# Side-chain swaps in a minibinder against TsaE

The target is the tRNA threonylcarbamoyladenosine biosynthesis protein TsaE from Selenomonadaceae.

Target sequence: MFKIITNSPEQTSLLGEKIAKLIKDNLVICLEGDLGAGKTLFTQGFCQALNVKETVTSPTFNLMNVYEGDKRIYHFDLYRLENENDLYEIGFYEYTDVEDEIALIEWPDRFIDCMPDDYLHLKIERTSIDSQREITVILHGEKYKNLYEEMKKTCQF

Starting binder: LPEERRVLDGLDPEETRRLFRQAVDEYHAEAKAAGIRHIEVDVHRVESPDGRELLEVILTPVR

Here is the predicted structure of the unmutated complex.
Amino acid sequence: MFKIITNSPEQTSLLGEKIAKLIKDNLVICLEGDLGAGKTLFTQGFCQALNVKETVTSPTFNLMNVYEGDKRIYHFDLYRLENENDLYEIGFYEYTDVEDEIALIEWPDRFIDCMPDDYLHLKIERTSIDSQREITVILHGEKYKNLYEEMKKTCQF
Amino acid sequence: LPEERRVLDGLDPEETRRLFRQAVDEYHAEAKAAGIRHIEVDVHRVESPDGRELLEVILTPVR
Repeated sequence: MFKIITNSPEQTSLLGEKIAKLIKDNLVICLEGDLGAGKTLFTQGFCQALNVKETVTSPTFNLMNVYEGDKRIYHFDLYRLENENDLYEIGFYEYTDVEDEIALIEWPDRFIDCMPDDYLHLKIERTSIDSQREITVILHGEKYKNLYEEMKKTCQF
Repeated sequence: LPEERRVLDGLDPEETRRLFRQAVDEYHAEAKAAGIRHIEVDVHRVESPDGRELLEVILTPVR
């Protein structure tokens, strides 16, 4: 794993933009972080870099948003889900078996065992400095290793 | 493009997943044809007249 420091909301949004520009074919990415940690700012920059024209908000009160940009984006918020059976009944595995799509998953915590074999996990945490965030980047599987290594080189502030 | 509600009356969990995916894909294609590039998808449980617990998909366009 490695860590990225952002020193402002603008840098957290720019991090999303930088990562999105490195995607070649597809991605499964999980965003972990408490309320107000910066997941929405990250997601807005990420989606804007993929030419999503609509206002991007967290789907906290619905299961999923589907955006059309340079790629189709399945934006999940798992906060409201109660059990793994619900997740499988809606075909979550099929949505995360991406080929030319992106699955962006908020609040993965209780369903980590339901994630596919290959994904990036970003953990966004506050520090003692109010404007600062610490983003821990964790690679799962080998599929996104090249993206992960490019992030190490290019996603520092 | 109006909101769509669709009860997924699958015979088993595999058919339910297929019906869910089909509903999302069809509605998204209709939304795209109408110039809408963002849809919201939600589900909740409903009871059928014969007492079975089914999923209802709610599909909403977002401008």

None of these binders was made or tested; all structures and binding effects are computed predictions.

## Trial 1

Swapping the binder's histidine 38 to arginine lowered predicted affinity relative to the starting design, the first reference. On strand 2, histidine had rested against the target's Glu54, Asn65 and Tyr67. Arginine gave up Asn65 and added hydrogen bonds to Thr57 and the Thr55 backbone, which apparently brought no net benefit.

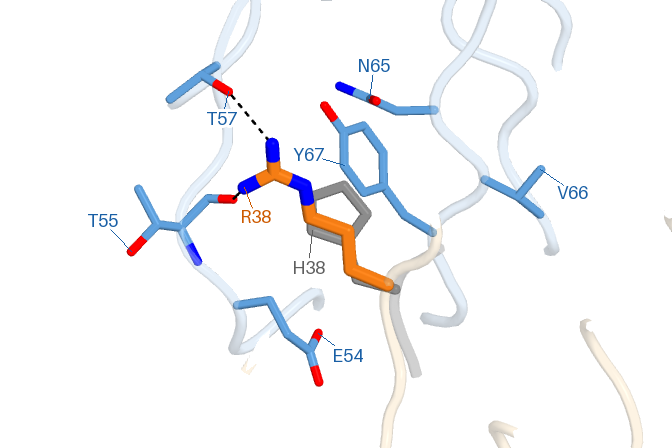
Histidine 38 to arginine near target Glu54, Thr55, Thr57 and Tyr67, with the old side chain gray, the new one orange and target residues blue. Dashes in these pictures mark polar contacts in a single prediction; the text goes by what most predictions agree on, which may be fewer bonds.

## Trial 2

With phenylalanine 20 to lysine, predicted affinity fell sharply. The ring had projected from binder helix 1 onto the target's Ile90 and Tyr95. The variant could not be placed reliably, plausibly because this greasy patch is a poor home for a charge.

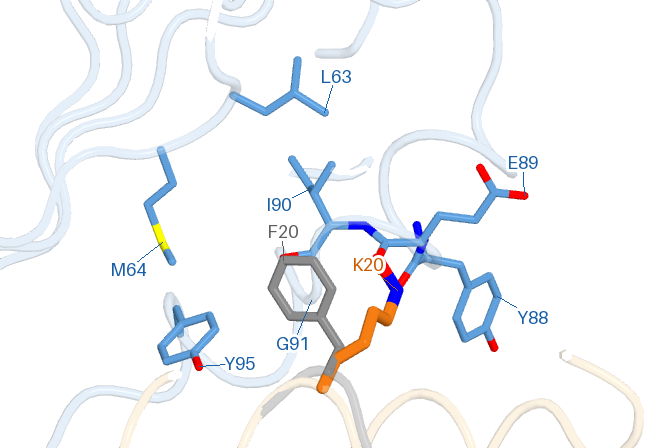
Phenylalanine 20 to lysine near target Ile90 and Tyr95.

## Trial 3

Lysine 32 to histidine, together with arginine 37 to tryptophan, brought a large fall in predicted affinity. Both original residues had held the target's Glu68, Lys32 by a salt bridge from helix 1 and Arg37 by packing and hydrogen bonds from a loop. No dependable pose emerged. Removing positive charge beside that glutamate may have hurt, but neither swap was isolated.

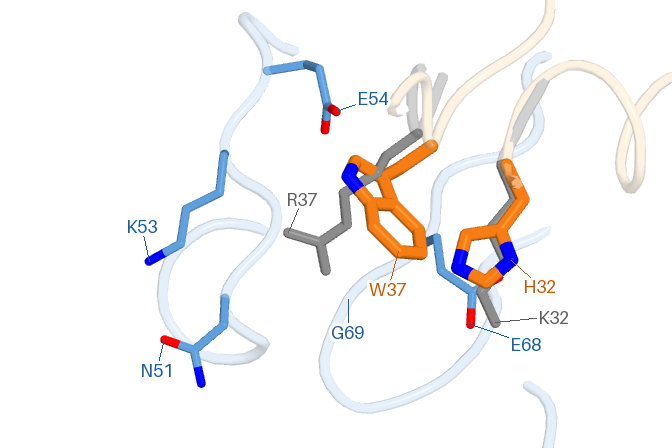
Lysine 32 to histidine and arginine 37 to tryptophan, laid onto the reference's pose near target Glu54 and Glu68.

## Trial 4

Phenylalanine 20 to tryptophan was paired with leucine 55 to methionine, and predicted affinity dropped steeply. Leu55, on binder strand 3, had grazed the target's Glu89 and Ile90, and Phe20 had also lain against Ile90. The larger indole may have crowded this shared spot, though the binding arrangement was too uncertain to tell.

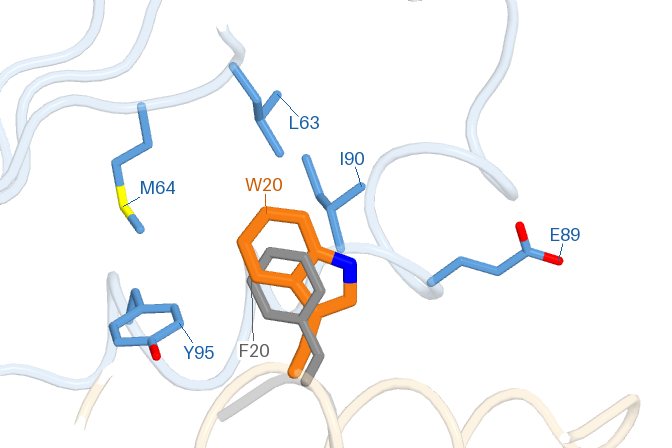
Phenylalanine 20 to tryptophan near target Leu63, Ile90 and Tyr95.

## Trial 5

Predicted affinity fell a long way with glutamate 40 to proline. The glutamate had leaned on the target's Asn62, between binder Ile39 and Val41, whose backbones paired with a target strand. Proline lacks an amide hydrogen and restricts the backbone, so it probably distorted strand 2; no convincing complex was obtained.

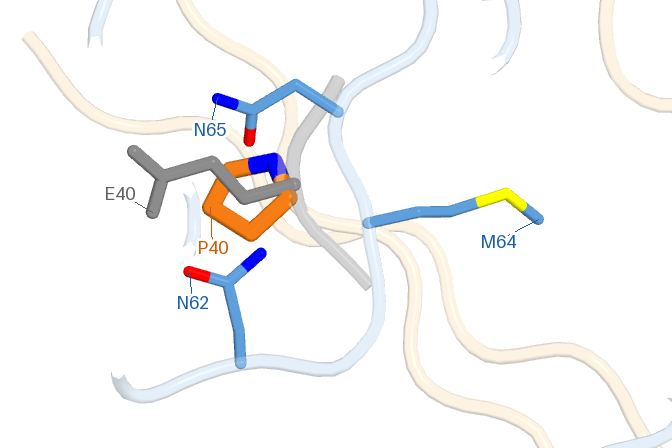
Glutamate 40 to proline near target Asn62, Met64 and Asn65.

## Trial 6

Leucine 55 to valine produced a large drop in predicted affinity. The shorter side chain still brushed the target's Glu89 but no longer reached Ile90. Elsewhere, binder Asp42 lost its hydrogen bond to the target's Leu63 backbone, and binder Arg37 picked up target Glu54. These small shifts hardly explain so large an effect.

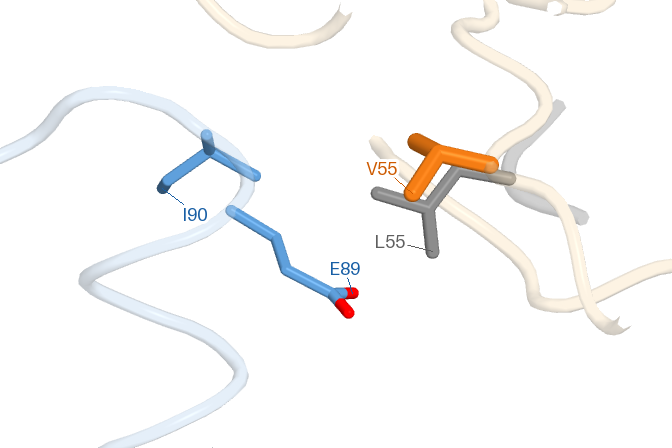
Leucine 55 to valine near target Glu89 and Ile90.

## Trial 7

When arginine 37 to methionine was combined with glutamate 40 to aspartate, predicted affinity fell heavily. The first swap removed a positive charge beside the target's Glu68. The second shortened the side chain on target Asn62 and introduced a residue less suited to strands. Either could have contributed, and there was no trustworthy pose to inspect.

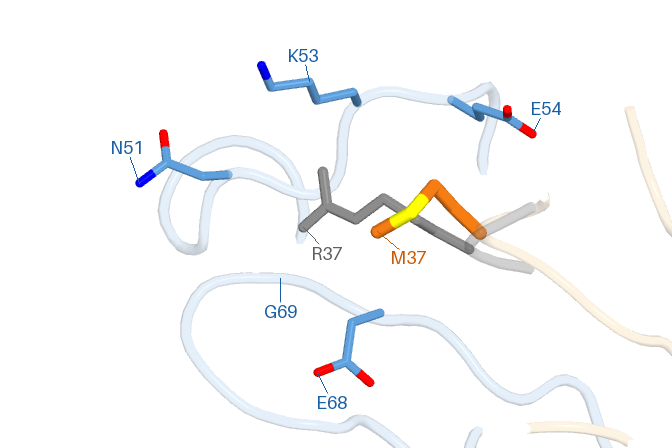
Arginine 37 to methionine near target Glu54 and Glu68.

## Trial 8

Histidine 28 to phenylalanine, with valine 43 to phenylalanine, raised predicted affinity greatly, and this variant became the reference. On helix 1, Phe28 kept histidine's packing against the target's Val66, Glu68 and Arg72 while losing the hydrogen bond to Arg72. On strand 2, Val43 had only skimmed target Ile90, whereas Phe43 reached Leu63, Leu81, Asp86 and Ile90.

Binder Pro13 and Thr16 also settled against target Glu89, although binder Phe20 left target Tyr95. Burying more nonpolar surface is a likely explanation, but the credit belongs to the pair.

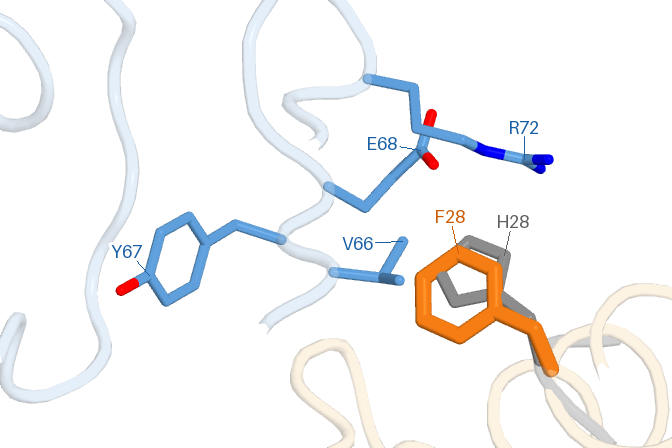
Histidine 28 to phenylalanine near target Val66, Glu68 and Arg72.

## Trial 9

Predicted affinity fell with glutamate 40 to leucine plus arginine 45 to tyrosine. Position 40 remained at the fringe of the target's Asn62, Met64 and Asn65. Farther along strand 2, Arg45 had formed salt bridges with target Asp86 and Glu89, while tyrosine offered just a hydrogen bond to Asp86. Lost charge pairing seems the likelier cause, though the swaps were not separated.

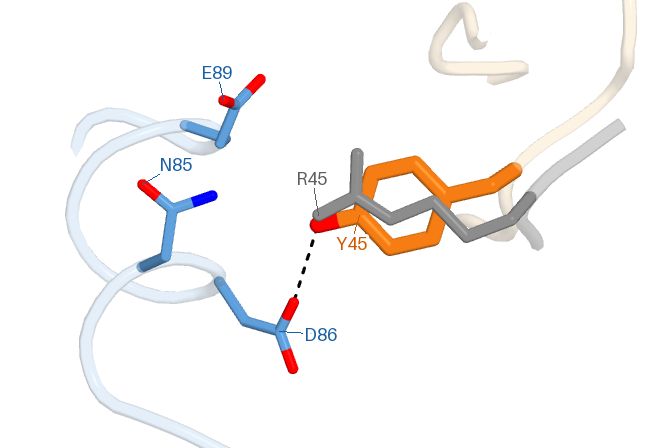
Arginine 45 to tyrosine near target Asp86 and Glu89.

## Trial 10

Arginine 17 to glycine raised predicted affinity and was carried forward into a new reference. From helix 1, arginine had lain across the target's Tyr88, Glu89, Gly91 and Glu94, hydrogen bonding to Tyr88 and forming a salt bridge with Glu94. Glycine made only glancing contact.

Binder Pro13 shifted from target Tyr88 and Glu89 to Asn85, and binder Arg21 traded its salt bridge with target Glu94 for a hydrogen bond to that residue's backbone. Shedding a long side chain perhaps let the helix sit more comfortably, but the contacts alone do not explain the gain.

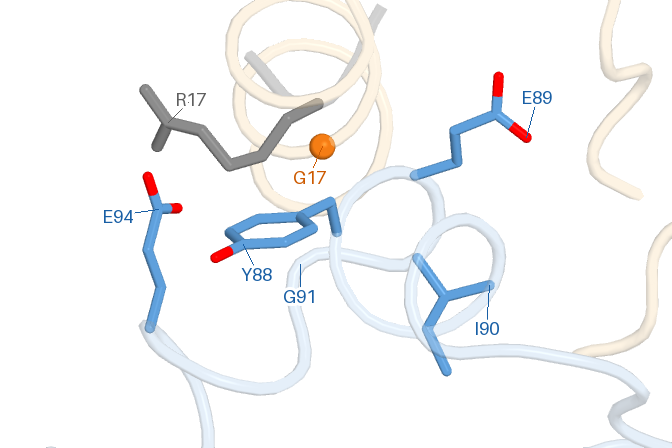
Arginine 17 to glycine near target Tyr88, Glu89 and Glu94.

## Trial 11

On this reference, histidine 38 to arginine left predicted affinity about level. Arginine kept the packing on the target's Glu54 and Tyr67 and again bonded to Thr57 and the Thr55 backbone. This time histidine had no Asn65 contact to lose, which may explain the difference from trial 1.

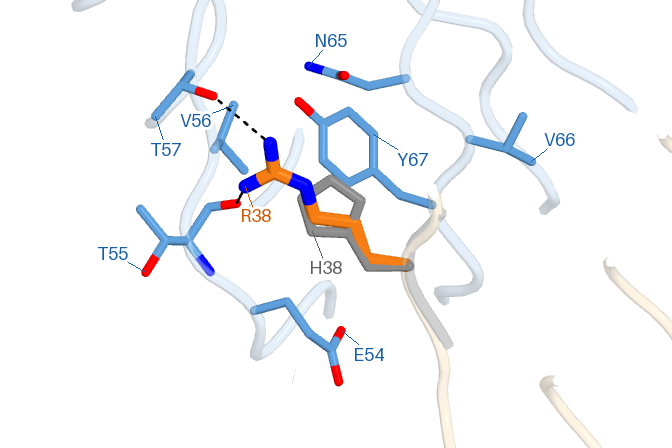
Histidine 38 to arginine near target Glu54, Thr55, Thr57 and Tyr67.

## Trial 12

Glutamate 40 to glutamine made little difference to predicted affinity, so the reference stayed. Both side chains only grazed the target's Asn62, Met64 and Asn65, suggesting that the negative charge mattered little here.

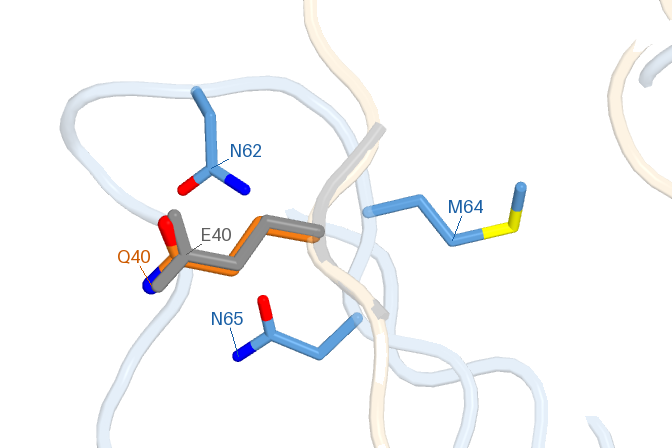
Glutamate 40 to glutamine near target Asn62, Met64 and Asn65.

## Trial 13

Predicted affinity held steady with phenylalanine 43 to proline, which was not kept. Proline still touched the target's Leu63 but lost Leu81 and Ile90. Meanwhile binder Phe20 and Val24 gained packing on target Tyr95 and Met64, respectively, possibly compensating. The ring at 43 therefore seemed dispensable in this background.

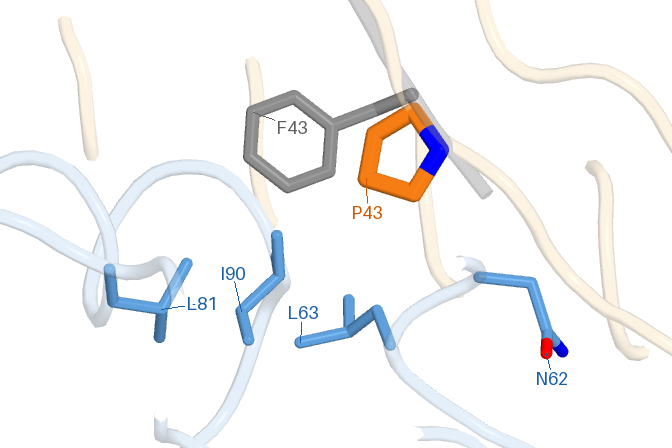
Phenylalanine 43 to proline near target Leu63, Leu81 and Ile90.

## Trial 14

Phenylalanine 20 to threonine left predicted affinity essentially unchanged, and the reference stood. Threonine kept the target's Ile90, lost Leu63 and hydrogen bonded to the Glu89 backbone, while binder Val41 lost its backbone bond to target Leu63. A small, neutral side chain apparently could serve where lysine had not, although lysine was tried on the starting design.

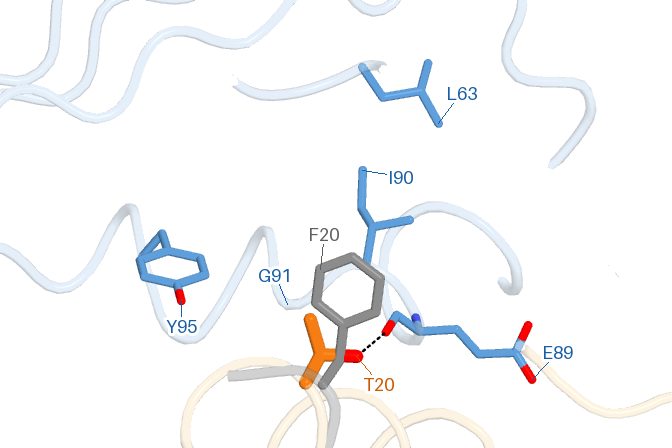
Phenylalanine 20 to threonine near target Leu63, Glu89 and Ile90.

## Trial 15

After arginine 21 to histidine, predicted affinity was much the same, so arginine stayed. This helix 1 position kept its packing on the target's Tyr95 and replaced a hydrogen bond to the Glu94 backbone with packing on that residue. A new salt bridge between binder Asp25 and target Arg72 may have helped balance the exchange.

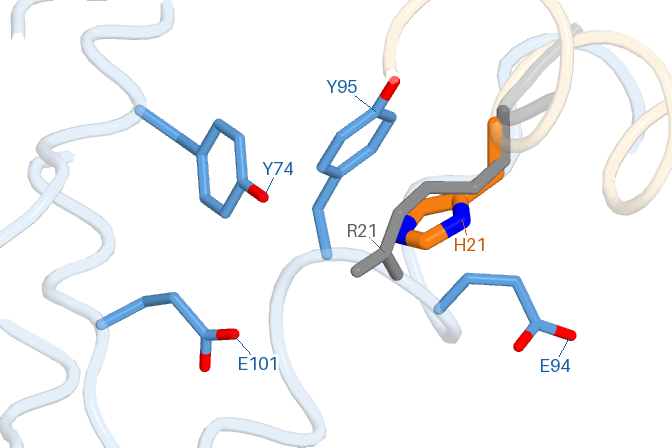
Arginine 21 to histidine near target Glu94 and Tyr95.

## Trial 16

Isoleucine 39 to tyrosine sent predicted affinity sharply down. Tyrosine preserved both the backbone pairing and the packing with the target's Val66. However, binder Lys32 lost its salt bridge and packing with target Glu68, and also moved away from the like-charged Arg72. The bulky ring may have displaced that part of helix 1.

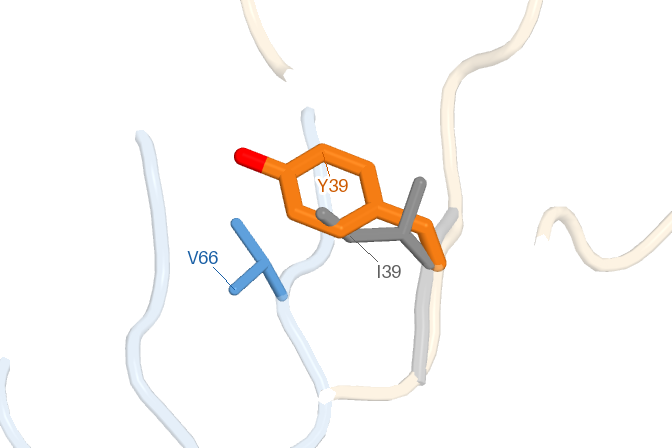
Isoleucine 39 to tyrosine near target Val66.

## Trial 17

Aspartate 25 to valine lowered predicted affinity. Both residues, on helix 1, lay just within reach of the target's Arg72 and Tyr74, and binder Arg21 lost its hydrogen bond to the target's Glu94 backbone. Valine is less at home in helices and cannot complement Arg72's charge; either could have mattered.

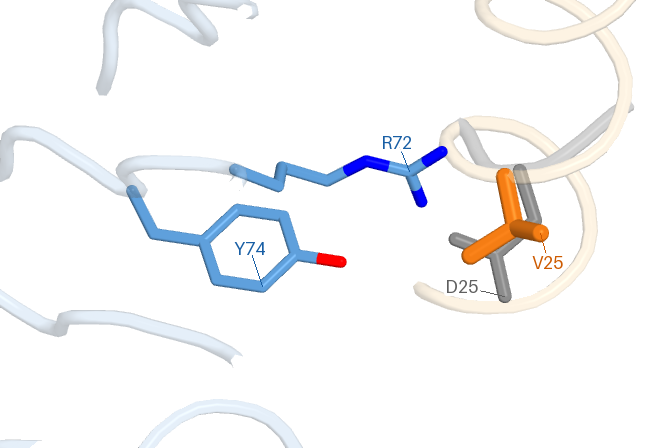
Aspartate 25 to valine near target Arg72 and Tyr74.

## Trial 18

Arginine 37 to glycine, alongside histidine 38 to arginine, had little effect on predicted affinity, and neither was kept. Gly37 lost the packing on the target's Glu68 but retained the backbone pairing and added a backbone hydrogen bond to Glu54. Arg38 again reached target Thr55 and Thr57. Salt bridges also appeared from binder Arg21 to target Glu101 and from binder Asp25 to target Arg72. In this combination, the backbone at 37 seemed to suffice.

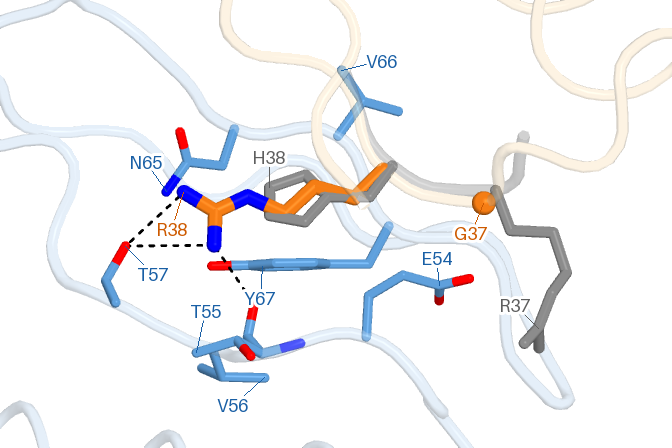
Arginine 37 to glycine and histidine 38 to arginine near target Glu54, Thr55, Thr57 and Tyr67.

## Trial 19

Predicted affinity fell steeply with valine 41 to aspartate. At the heart of the strand pairing, valine had made backbone hydrogen bonds to the target's Asn62, Leu63 and Met64 and packed on Met64. The variant had no reliable pose, probably because aspartate favors neither burial nor strand geometry.

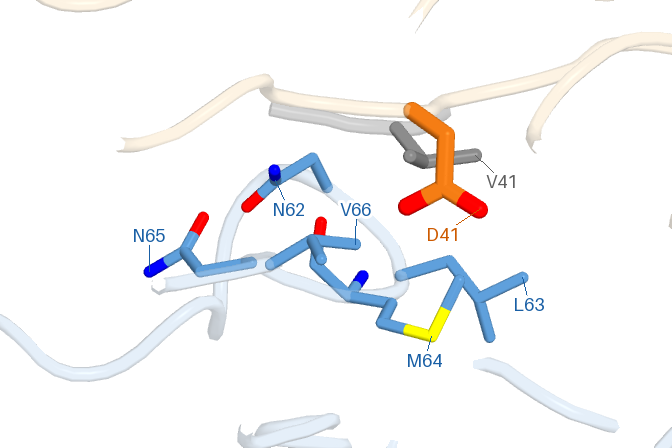
Valine 41 to aspartate, laid onto the reference's pose near target Asn62, Leu63 and Met64.

## What the target wants

The best design came from trial 10, carrying Gly17, Phe28 and Phe43. Its interface was modelled with confidence, and its predicted affinity was far above the start's.

Final binder: LPEERRVLDGLDPEETGRLFRQAVDEYFAEAKAAGIRHIEVDFHRVESPDGRELLEVILTPVR

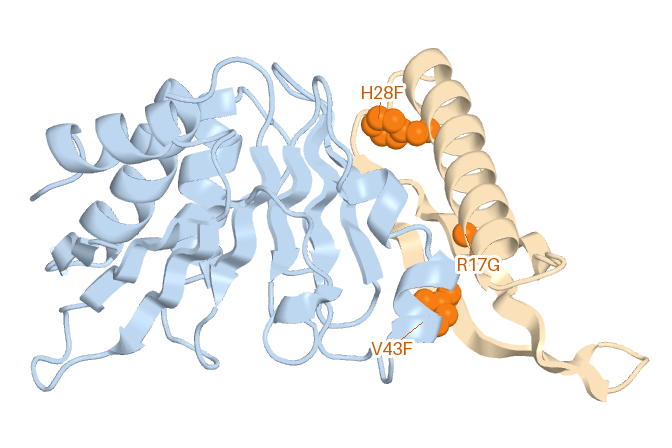
The final complex, with the target pale blue, the binder pale orange and side chains that differ from the start as orange spheres.

The predictions favor a binder strand paired with the target's Asn62 to Val66, with compact, branched hydrophobic residues at binder positions 39 and 41. They also favor the two phenylalanines introduced together, 28 against target Val66 and Arg72 and 43 against Leu63, Leu81 and Ile90, although 43 later tolerated proline. Helix 1 did best with glycine at 17 and an uncharged residue, phenylalanine or threonine, at 20 over target Ile90.

Around this core, the models support keeping binder Lys32 by target Glu68, Arg45 by target Asp86 and Glu89, and Asp25 near target Arg72, though the evidence for the first two is indirect or from paired swaps. Extra hydrogen bonds from position 38 brought no gain. The predictions argue against charge at 20 or 41, tyrosine at 39, proline at 40, and shortening Leu55 to valine.